The target is a DUF2267 domain-containing protein from Spartobacteria.

Target sequence: MDTHQPEVFETTLQKTNIWLKQISDLLHWDDHQKAYHGLRAVLHALRDRLPVAEAAHLGAQLPMLVRGFYYDCWKPAGTPVKIKTTQEFYDVVRENFTADRNVNPMRLTEAVMTVLSTNISPSEVEKLRGIFPPHLREIWPASERTVDLSDLV

Starting nanobody, numbered sequentially along the chain: QVQLVESGGGLVQAGDSLRLACAASGITDDIFFMGWFRQAPGKEREYIARILWPGTRTYYADSVKGRYTISRDNAKNTAYLQMNSLKPEDTANYYCAAALSLRATSRSSDYDYWGQGTQVTVSS

Computed backbone of the complex, before any changes:
Amino acid sequence: MDTHQPEVFETTLQKTNIWLKQISDLLHWDDHQKAYHGLRAVLHALRDRLPVAEAAHLGAQLPMLVRGFYYDCWKPAGTPVKIKTTQEFYDVVRENFTADRNVNPMRLTEAVMTVLSTNISPSEVEKLRGIFPPHLREIWPASERTVDLSDLV
Amino acid sequence: QVQLVESGGGLVQAGDSLRLACAASGITDDIFFMGWFRQAPGKEREYIARILWPGTRTYYADSVKGRYTISRDNAKNTAYLQMNSLKPEDTANYYCAAALSLRATSRSSDYDYWGQGTQVTVSS
């Protein structure tokens, strides 16, 4: 406990660590560093595929620290990138995730998108899902099918 | 590949309890849900319960809620179904199933691997 830090720094770290724990637990990883790289990889693929305004709206709903690395290295002028299929999305995730090339990008994407969906409102999830063409929408589970992760803390 | 083996079935009297076990082996790190289904003769396979494999979150069919409890022992890669206050209509072949997707719910088509089943017979 450091009394010289703003309280929001402790809060955003705690929230970020919950996300990393949920991802690592879902994927059977014992390494929060690897979970961080996985989260970053999927969020960057998602950010880059969304129109700029919607990518910014999503960022506003993230914990402050997660928002920081969500925006890291972003080139908005090139956004949205051309991703038409789930396989193309998974290929981008694989390119972004270099921590372990044996990791299945479909499983990583599903875990990260599930954690994301439990942290924003169902109506916002459906709004953002509606931006994608139907077959790409599969990367983002419908809000009524999202599993409750509240016991993974 | 995942292999599932059920055990613990048998013949019991109405009002009795049974505990079924499902041992998972093979490449089990890909499992998100373990579930239980049952099938009585001449009927379709019926969803009973499921448990989030990396956690403790459980879900139940309304027909068994309050009487059945699903649980797990991760050290043994084993899921359990505790069945209390058994009724003759609970008589069925009970199947363990594993799903590789977090989208899996109550539909048997959501599950990728299945055990051979264990028979539970409840006499009146």
């Amino acid at each position: 406990m450091d009394t010289h830090q703003p309280e929001v720094f402790e809060t955003t770290l705690q929230k970020t660590n919950i996300w990393l724990k949920q991802i690592s637990d879902l994927l059977h990883w014992d390494d929060h560093q690897k979970a961080y790289h996985g989260l970053r990889a999927v969020l960057h693929a998602l950010r880059d595929r969304l129109p700029v305004a919607e990518a910014a709206h999503l960022g506003a709903q993230l914990p402050m620290l997660v928002r920081g690395f969500y925006y890291d290295c972003w080139k908005p002028a090139g956004t949205p990138v051309k991703i038409k299929t789930t396989q193309e999305f998974y290929d981008v995730v694989r390119e972004n995730f270099t921590a372990d090339r044996n990791v299945n990008p479909m499983r990583l994407t599903e875990a990260v998108m599930t954690v994301l969906s439990t942290n924003i409102s169902p109506s916002e999830v459906e709004k953002l899902r509606g931006i994608f063409p139907p077959h790409l929408r599969e990367i983002w589970p419908a809000s009524e099918r999202t599993v409750d992760l509240s016991d993974l803390v | 590949q995942v292999q599932l083996v059920e055990s613990g079935g048998g013949l019991v009297q109405a009002g009795d309890s049974l505990r079924l076990a499902c041992a998972a082996s093979g490449i089990t790190d890909d499992i998100f849900f373990m579930g239980w289904f049952r099938q009585a003769p001449g009927k379709e396979r019926e969803y009973i319960a499921r448990i989030l494999w990396p956690g403790t979150r459980t879900y139940y069919a309304d027909s068994v809620k309050g009487r059945y409890t699903i649980s797990r022992d991760n050290a043994k890669n084993t899921a359990y179904l505790q069945m209390n206050s058994l009724k003759p209509e609970d008589t069925a072949n009970y199947y363990c199933a594993a799903a590789l997707s977090l989208r899996a719910t109550s539909r048997s088509s959501d599950y990728d691997y299945w055990g051979q089943g264990t028979q539970v017979t409840v006499s009146s």

All structures and binding outcomes here are computed predictions, not experimental measurements.

## Candidate 1: position 29

Q: Binder D29, in CDR1, rests against target H28. How does D29->N compare with the starting design?

A: It scores above the start and becomes the parent. N29 keeps the contact and adds a backbone hydrogen bond to H28, while binder P54 loses touch with target D25. A neutral side chain of similar shape may let the loop settle better.

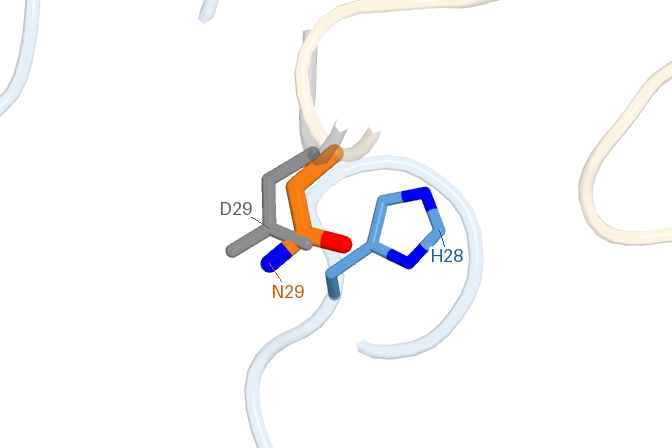
Binder swap D29->N beside target H28, with the old side chain in gray, the new one in orange and target residues in blue. Dashes in these pictures mark polar contacts in a single prediction; the text goes by what most predictions agree on, which may be fewer bonds.

## Candidate 2: position 100

Q: Binder L100, in CDR3, only grazes target R107 and E110. What does L100->I do?

A: The candidate scores below the parent. Isoleucine makes the same faint contacts, so these do not explain the drop. Branching nearer the backbone might disturb the loop's shape.

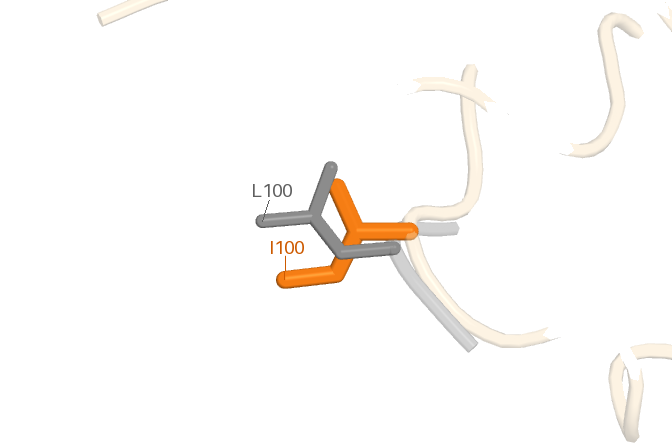
Binder swap L100->I, with no target residue near enough to draw.

## Candidate 3: positions 56 and 59

Q: In CDR2, binder T56 hydrogen bonds to target D151, while Y59 lies against target V147 and bonds to the backbone of D148. How do T56->S and Y59->L fare together?

A: They score below the parent. S56 still bonds to D151, now through its backbone too, but L59 makes no lasting contact and binder R57 loses its salt bridge to D148. Losing tyrosine's reach and hydroxyl is a plausible cause, though neither swap is tested alone.

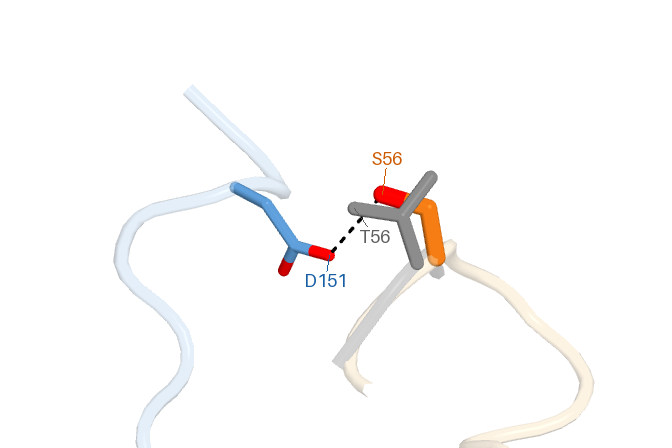
Binder swap T56->S beside target D151.

## Candidate 4: position 33

Q: Binder F33, in CDR1, sits against target V147. What happens with F33->Y?

A: The design scores far below the parent, and no reliable bound arrangement is predicted. The only addition is a hydroxyl, which suggests that this greasy spot lacks room or a partner for a polar group.

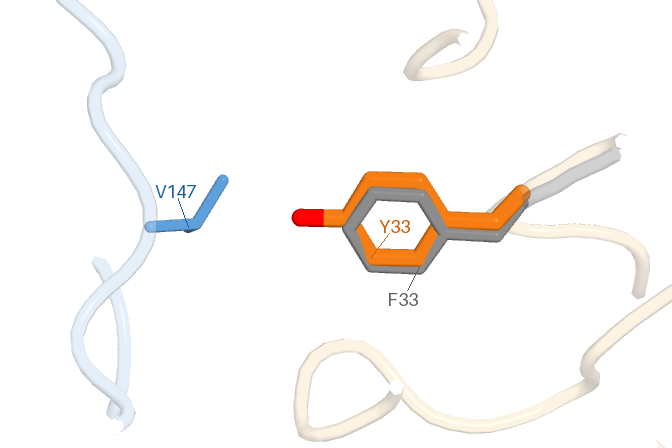
Binder swap F33->Y near target V147.

## Candidate 5: positions 29 and 56

Q: Binder N29 touches target H28 and makes a backbone hydrogen bond to it, and binder T56 bonds to target D151. Where do N29->L and T56->L land?

A: This pair scores below the parent. L29 still touches H28, but its backbone bonds to target R107 instead. L56 trades the D151 bond for contact with target D25, L26 and L152, and binder Y59 loses its bond to target D148. The new greasy contacts may not repay the lost polar ones.

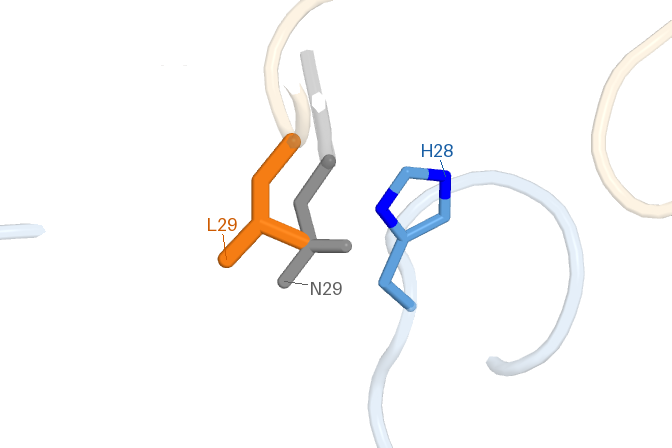
Binder swap N29->L beside target H28.

## Candidate 6: positions 56 and 103

Q: Binder T56 bonds to target D151. Binder R103, in CDR3, forms a salt bridge with target E110, bonds to the backbones of E138 and I139, and touches E138 and P141. What comes of T56->S with R103->Y?

A: The candidate scores far above the parent and replaces it, carrying both swaps forward. S56 keeps the D151 bond. Y103 gives up the salt bridge but nestles among target E110, I139, P141 and R145, bonding to the I139 backbone and, through its own backbone, to R145. Binder L52 gains contact with target L26, and binder T105 with R145.

The ring probably fills this site well while removing a positive charge near R145, but the gain belongs to the two swaps together.

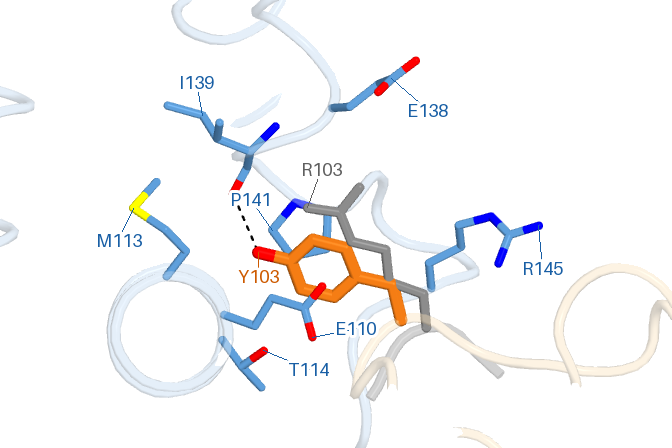
Binder swap R103->Y among target E110, E138, I139, P141 and R145.

## Candidate 7: positions 57 and 110

Q: Binder R57, in CDR2, lies against target D148 and forms a salt bridge with it. Binder D110, in CDR3, forms another with target R145. What is the effect of R57->L and D110->L?

A: The result scores far below the parent. L57 shifts to target D151 and L152, and L110 hardly reaches R145. Binder N29 loses contact with target H28, and binder S56 and Y59 lose their hydrogen bonds. Removing both charge pairs likely loosens the interface, though their separate costs are unknown.

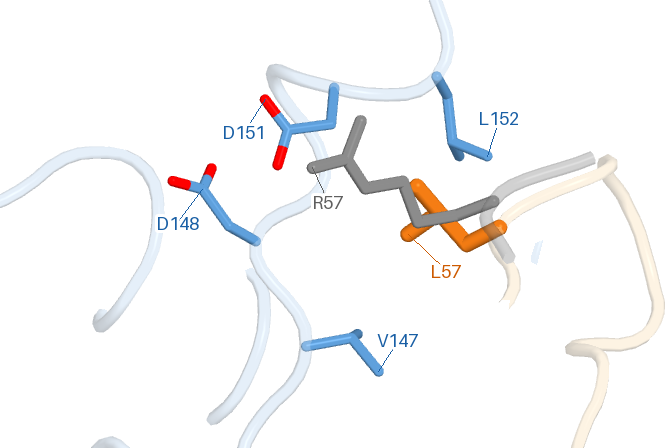
Binder swap R57->L near target V147, D148, D151 and L152.

## Candidate 8: positions 101 and 103

Q: In CDR3, binder S101 hydrogen bonds to target E110, and Y103 sits among target E110, I139, P141 and R145. How does the design do with S101->N and Y103->L?

A: It scores far below the parent, with no dependable placement on the target. Leucine lacks the ring and hydroxyl, and asparagine may be too large for serine's place. Either could be responsible.

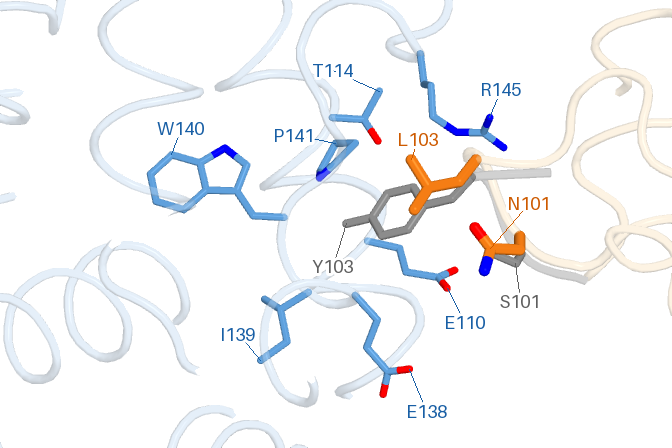
Binder swaps Y103->L and S101->N near target E110, I139, P141 and R145.

## Candidate 9: position 56

Q: Binder S56 hydrogen bonds to target D151. How does S56->I compare?

A: Isoleucine scores below the parent's serine. It touches D151 without bonding, and contacts of binder N29, L52 and Y59 with target H28, L26 and V147, respectively, disappear. An exposed carboxylate probably prefers a small hydroxyl to a bulky hydrocarbon.

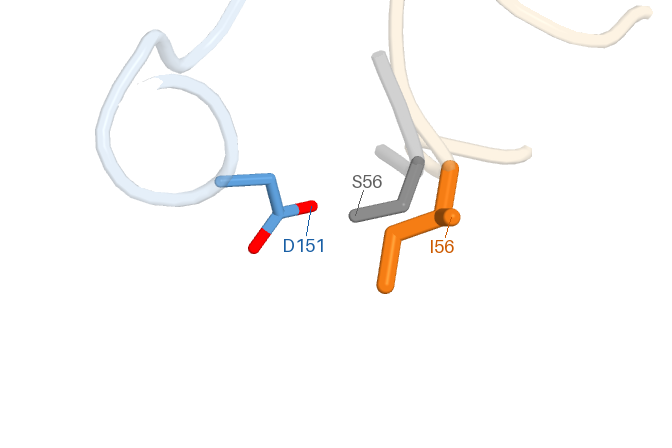
Binder swap S56->I beside target D151.

## Candidate 10: positions 56 and 103

Q: Binder S56 bonds to target D151, and binder Y103 lies against target E110, I139, P141 and R145. What follows from S56->R with Y103->Q?

A: The combination scores far below the parent. R56 bonds to D151 through the backbone, without forming a salt bridge. Q103 keeps P141 and R145 and bonds to the backbone of target E138, but leaves E110 and I139. Binder L52 and L102 lose target L26 and V147, respectively. A less well filled site at 103 may contribute, though the swaps cannot be separated.

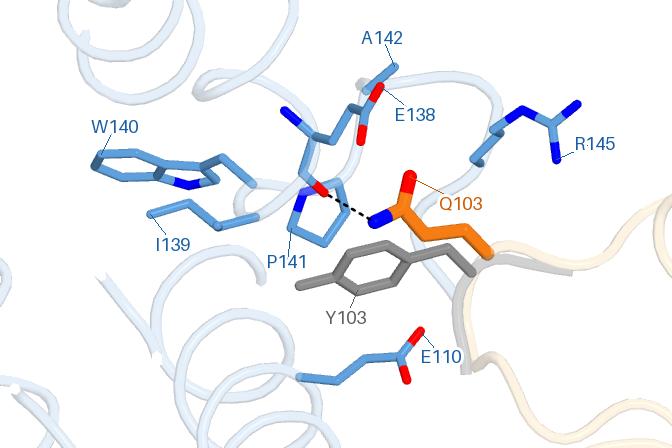
Binder swap Y103->Q near target E110, E138, I139, P141 and R145.

## Candidate 11: positions 103 and 110

Q: Binder Y103 bonds to the backbone of target I139 from its place beside P141, and binder D110 pairs with target R145. What do Y103->F and D110->W bring?

A: This candidate scores far below the parent, and its binding mode is uncertain. Phenylalanine keeps the ring but drops the hydroxyl, while tryptophan replaces a complementary charge with bulk. Either change could matter, so the hydroxyl's worth is unsettled.

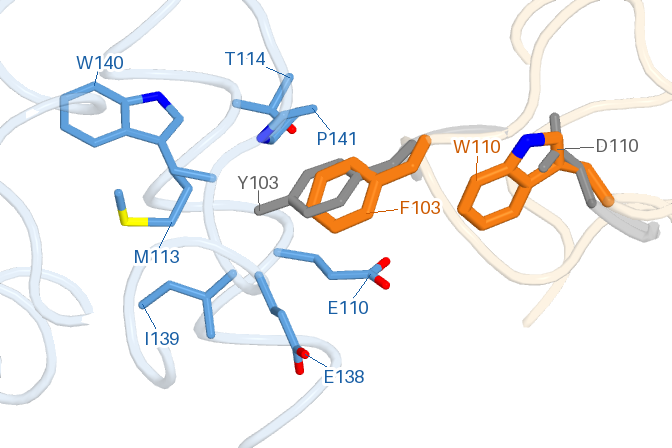
Binder swaps Y103->F and D110->W, with target E110, E138, I139 and P141 drawn.

## Candidate 12: position 102

Q: Binder L102, in CDR3, touches target L26, E110, T114 and V147, and its backbone bonds to E110. How does L102->I fare?

A: It scores below the parent. I102 retains every contact, so these offer no explanation. Leucine's shape may simply fit more comfortably.

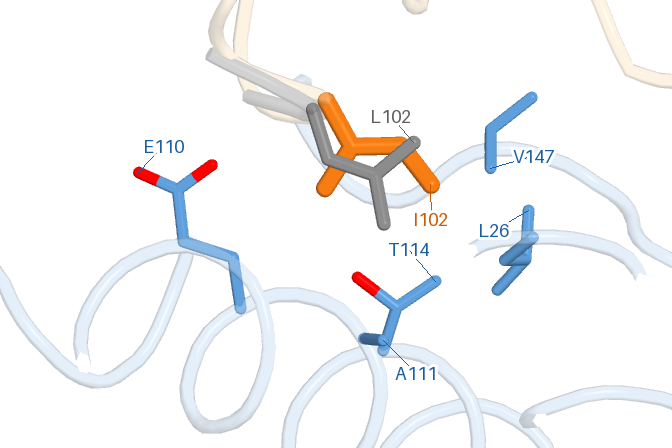
Binder swap L102->I among target L26, E110, T114 and V147.

## Candidate 13: positions 103 and 104

Q: Binder Y103 touches target E110, I139, P141 and R145, with a backbone bond to R145, which binder A104 only brushes. Where do Y103->P and A104->S leave the design?

A: It scores far below the parent, and the prediction settles on no clear complex. Proline removes the aromatic ring and backbone NH and may bend CDR3. The serine's share is unknown.

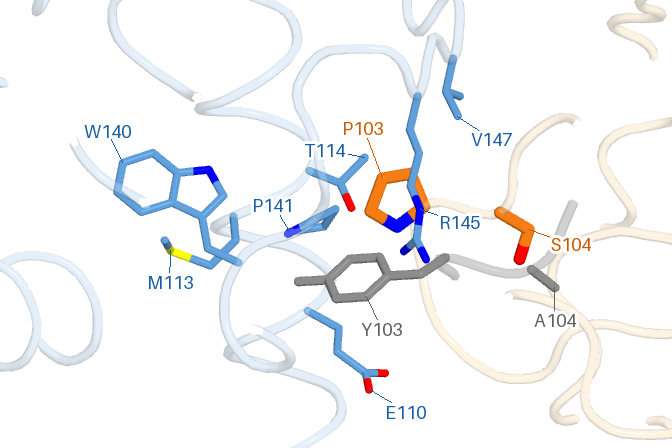
Binder swaps Y103->P and A104->S near target E110, P141, R145 and V147.

## Candidate 14: position 103

Q: Binder Y103 lies among target E110, I139, P141 and R145 and bonds to the I139 backbone. What does Y103->K do alone?

A: Lysine scores far below the parent's tyrosine. It keeps P141 and the backbone bond to R145, and bonds to the backbone of target E138, but no longer rests against E110, I139 or R145. Binder L52 and L102 again lose target L26 and V147. This single swap suggests that a slender, positive chain cannot stand in for the broad tyrosine ring.

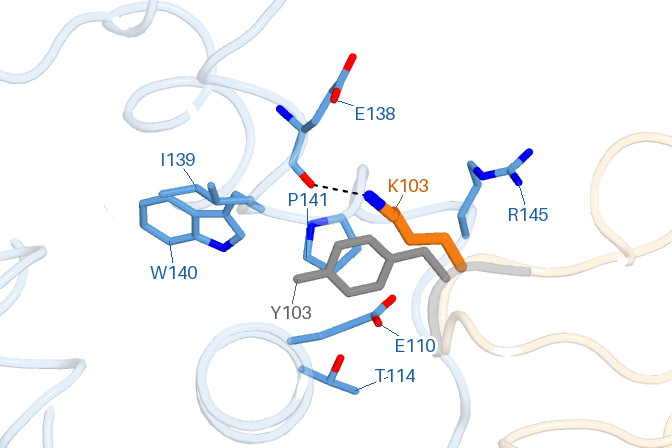
Binder swap Y103->K near target E110, E138, I139, P141 and R145.

## Candidate 15: positions 102 and 103

Q: Binder L102 touches target L26, E110, T114 and V147, and binder Y103 sits by target I139, P141 and R145. How do L102->M and Y103->W compare with the parent?

A: They score far below it, with no trustworthy docking predicted. A longer chain beside a larger ring may overcrowd the site, but neither can be blamed alone.

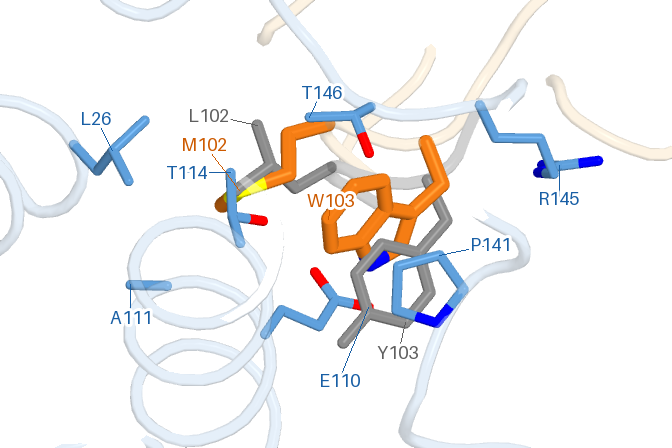
Binder swaps Y103->W and L102->M near target L26, E110, T114, P141 and R145.

## The resulting design

Candidate 6 is the best overall. It carries D29->N, T56->S and R103->Y, scores far above the start, and has a confidently predicted interface.

Final sequence: QVQLVESGGGLVQAGDSLRLACAASGITNDIFFMGWFRQAPGKEREYIARILWPGSRTYYADSVKGRYTISRDNAKNTAYLQMNSLKPEDTANYYCAAALSLYATSRSSDYDYWGQGTQVTVSS

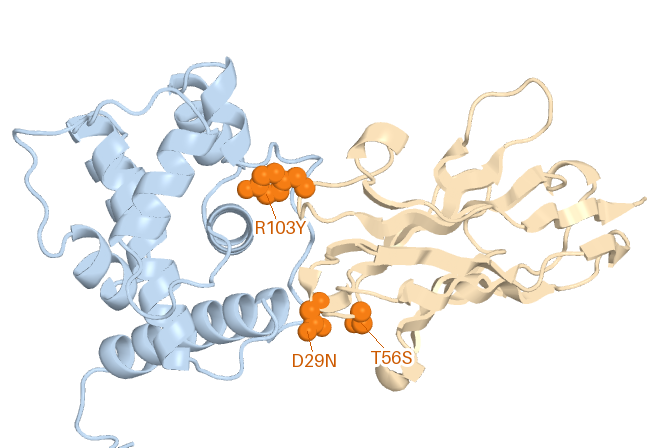
The whole final complex, with the target in pale blue, the binder in pale orange and side chains that differ from the start as orange spheres.

## What the predictions favor

In CDR3, the predictions favor tyrosine at binder 103, set among target E110, I139, P141 and R145, and leucine at 102, against target L26, T114 and V147. Binder S101 bonds to target E110, and binder D110 pairs with target R145.

In CDR2, they favor a small hydroxyl at binder 56 for target D151, with arginine at 57 and tyrosine at 59 for target D148. Support for positions 57, 59, 101 and 110 comes only from paired swaps.

In CDR1, they favor asparagine at binder 29 beside target H28 and phenylalanine at 33 against target V147. Binder D30 and F32 meet target R107, but no swap tests them.

The predictions argue against lysine at binder 103, a hydroxyl on the ring at 33, isoleucine at 56, 100 or 102, and trading both salt bridges at 57 and 110 for leucines.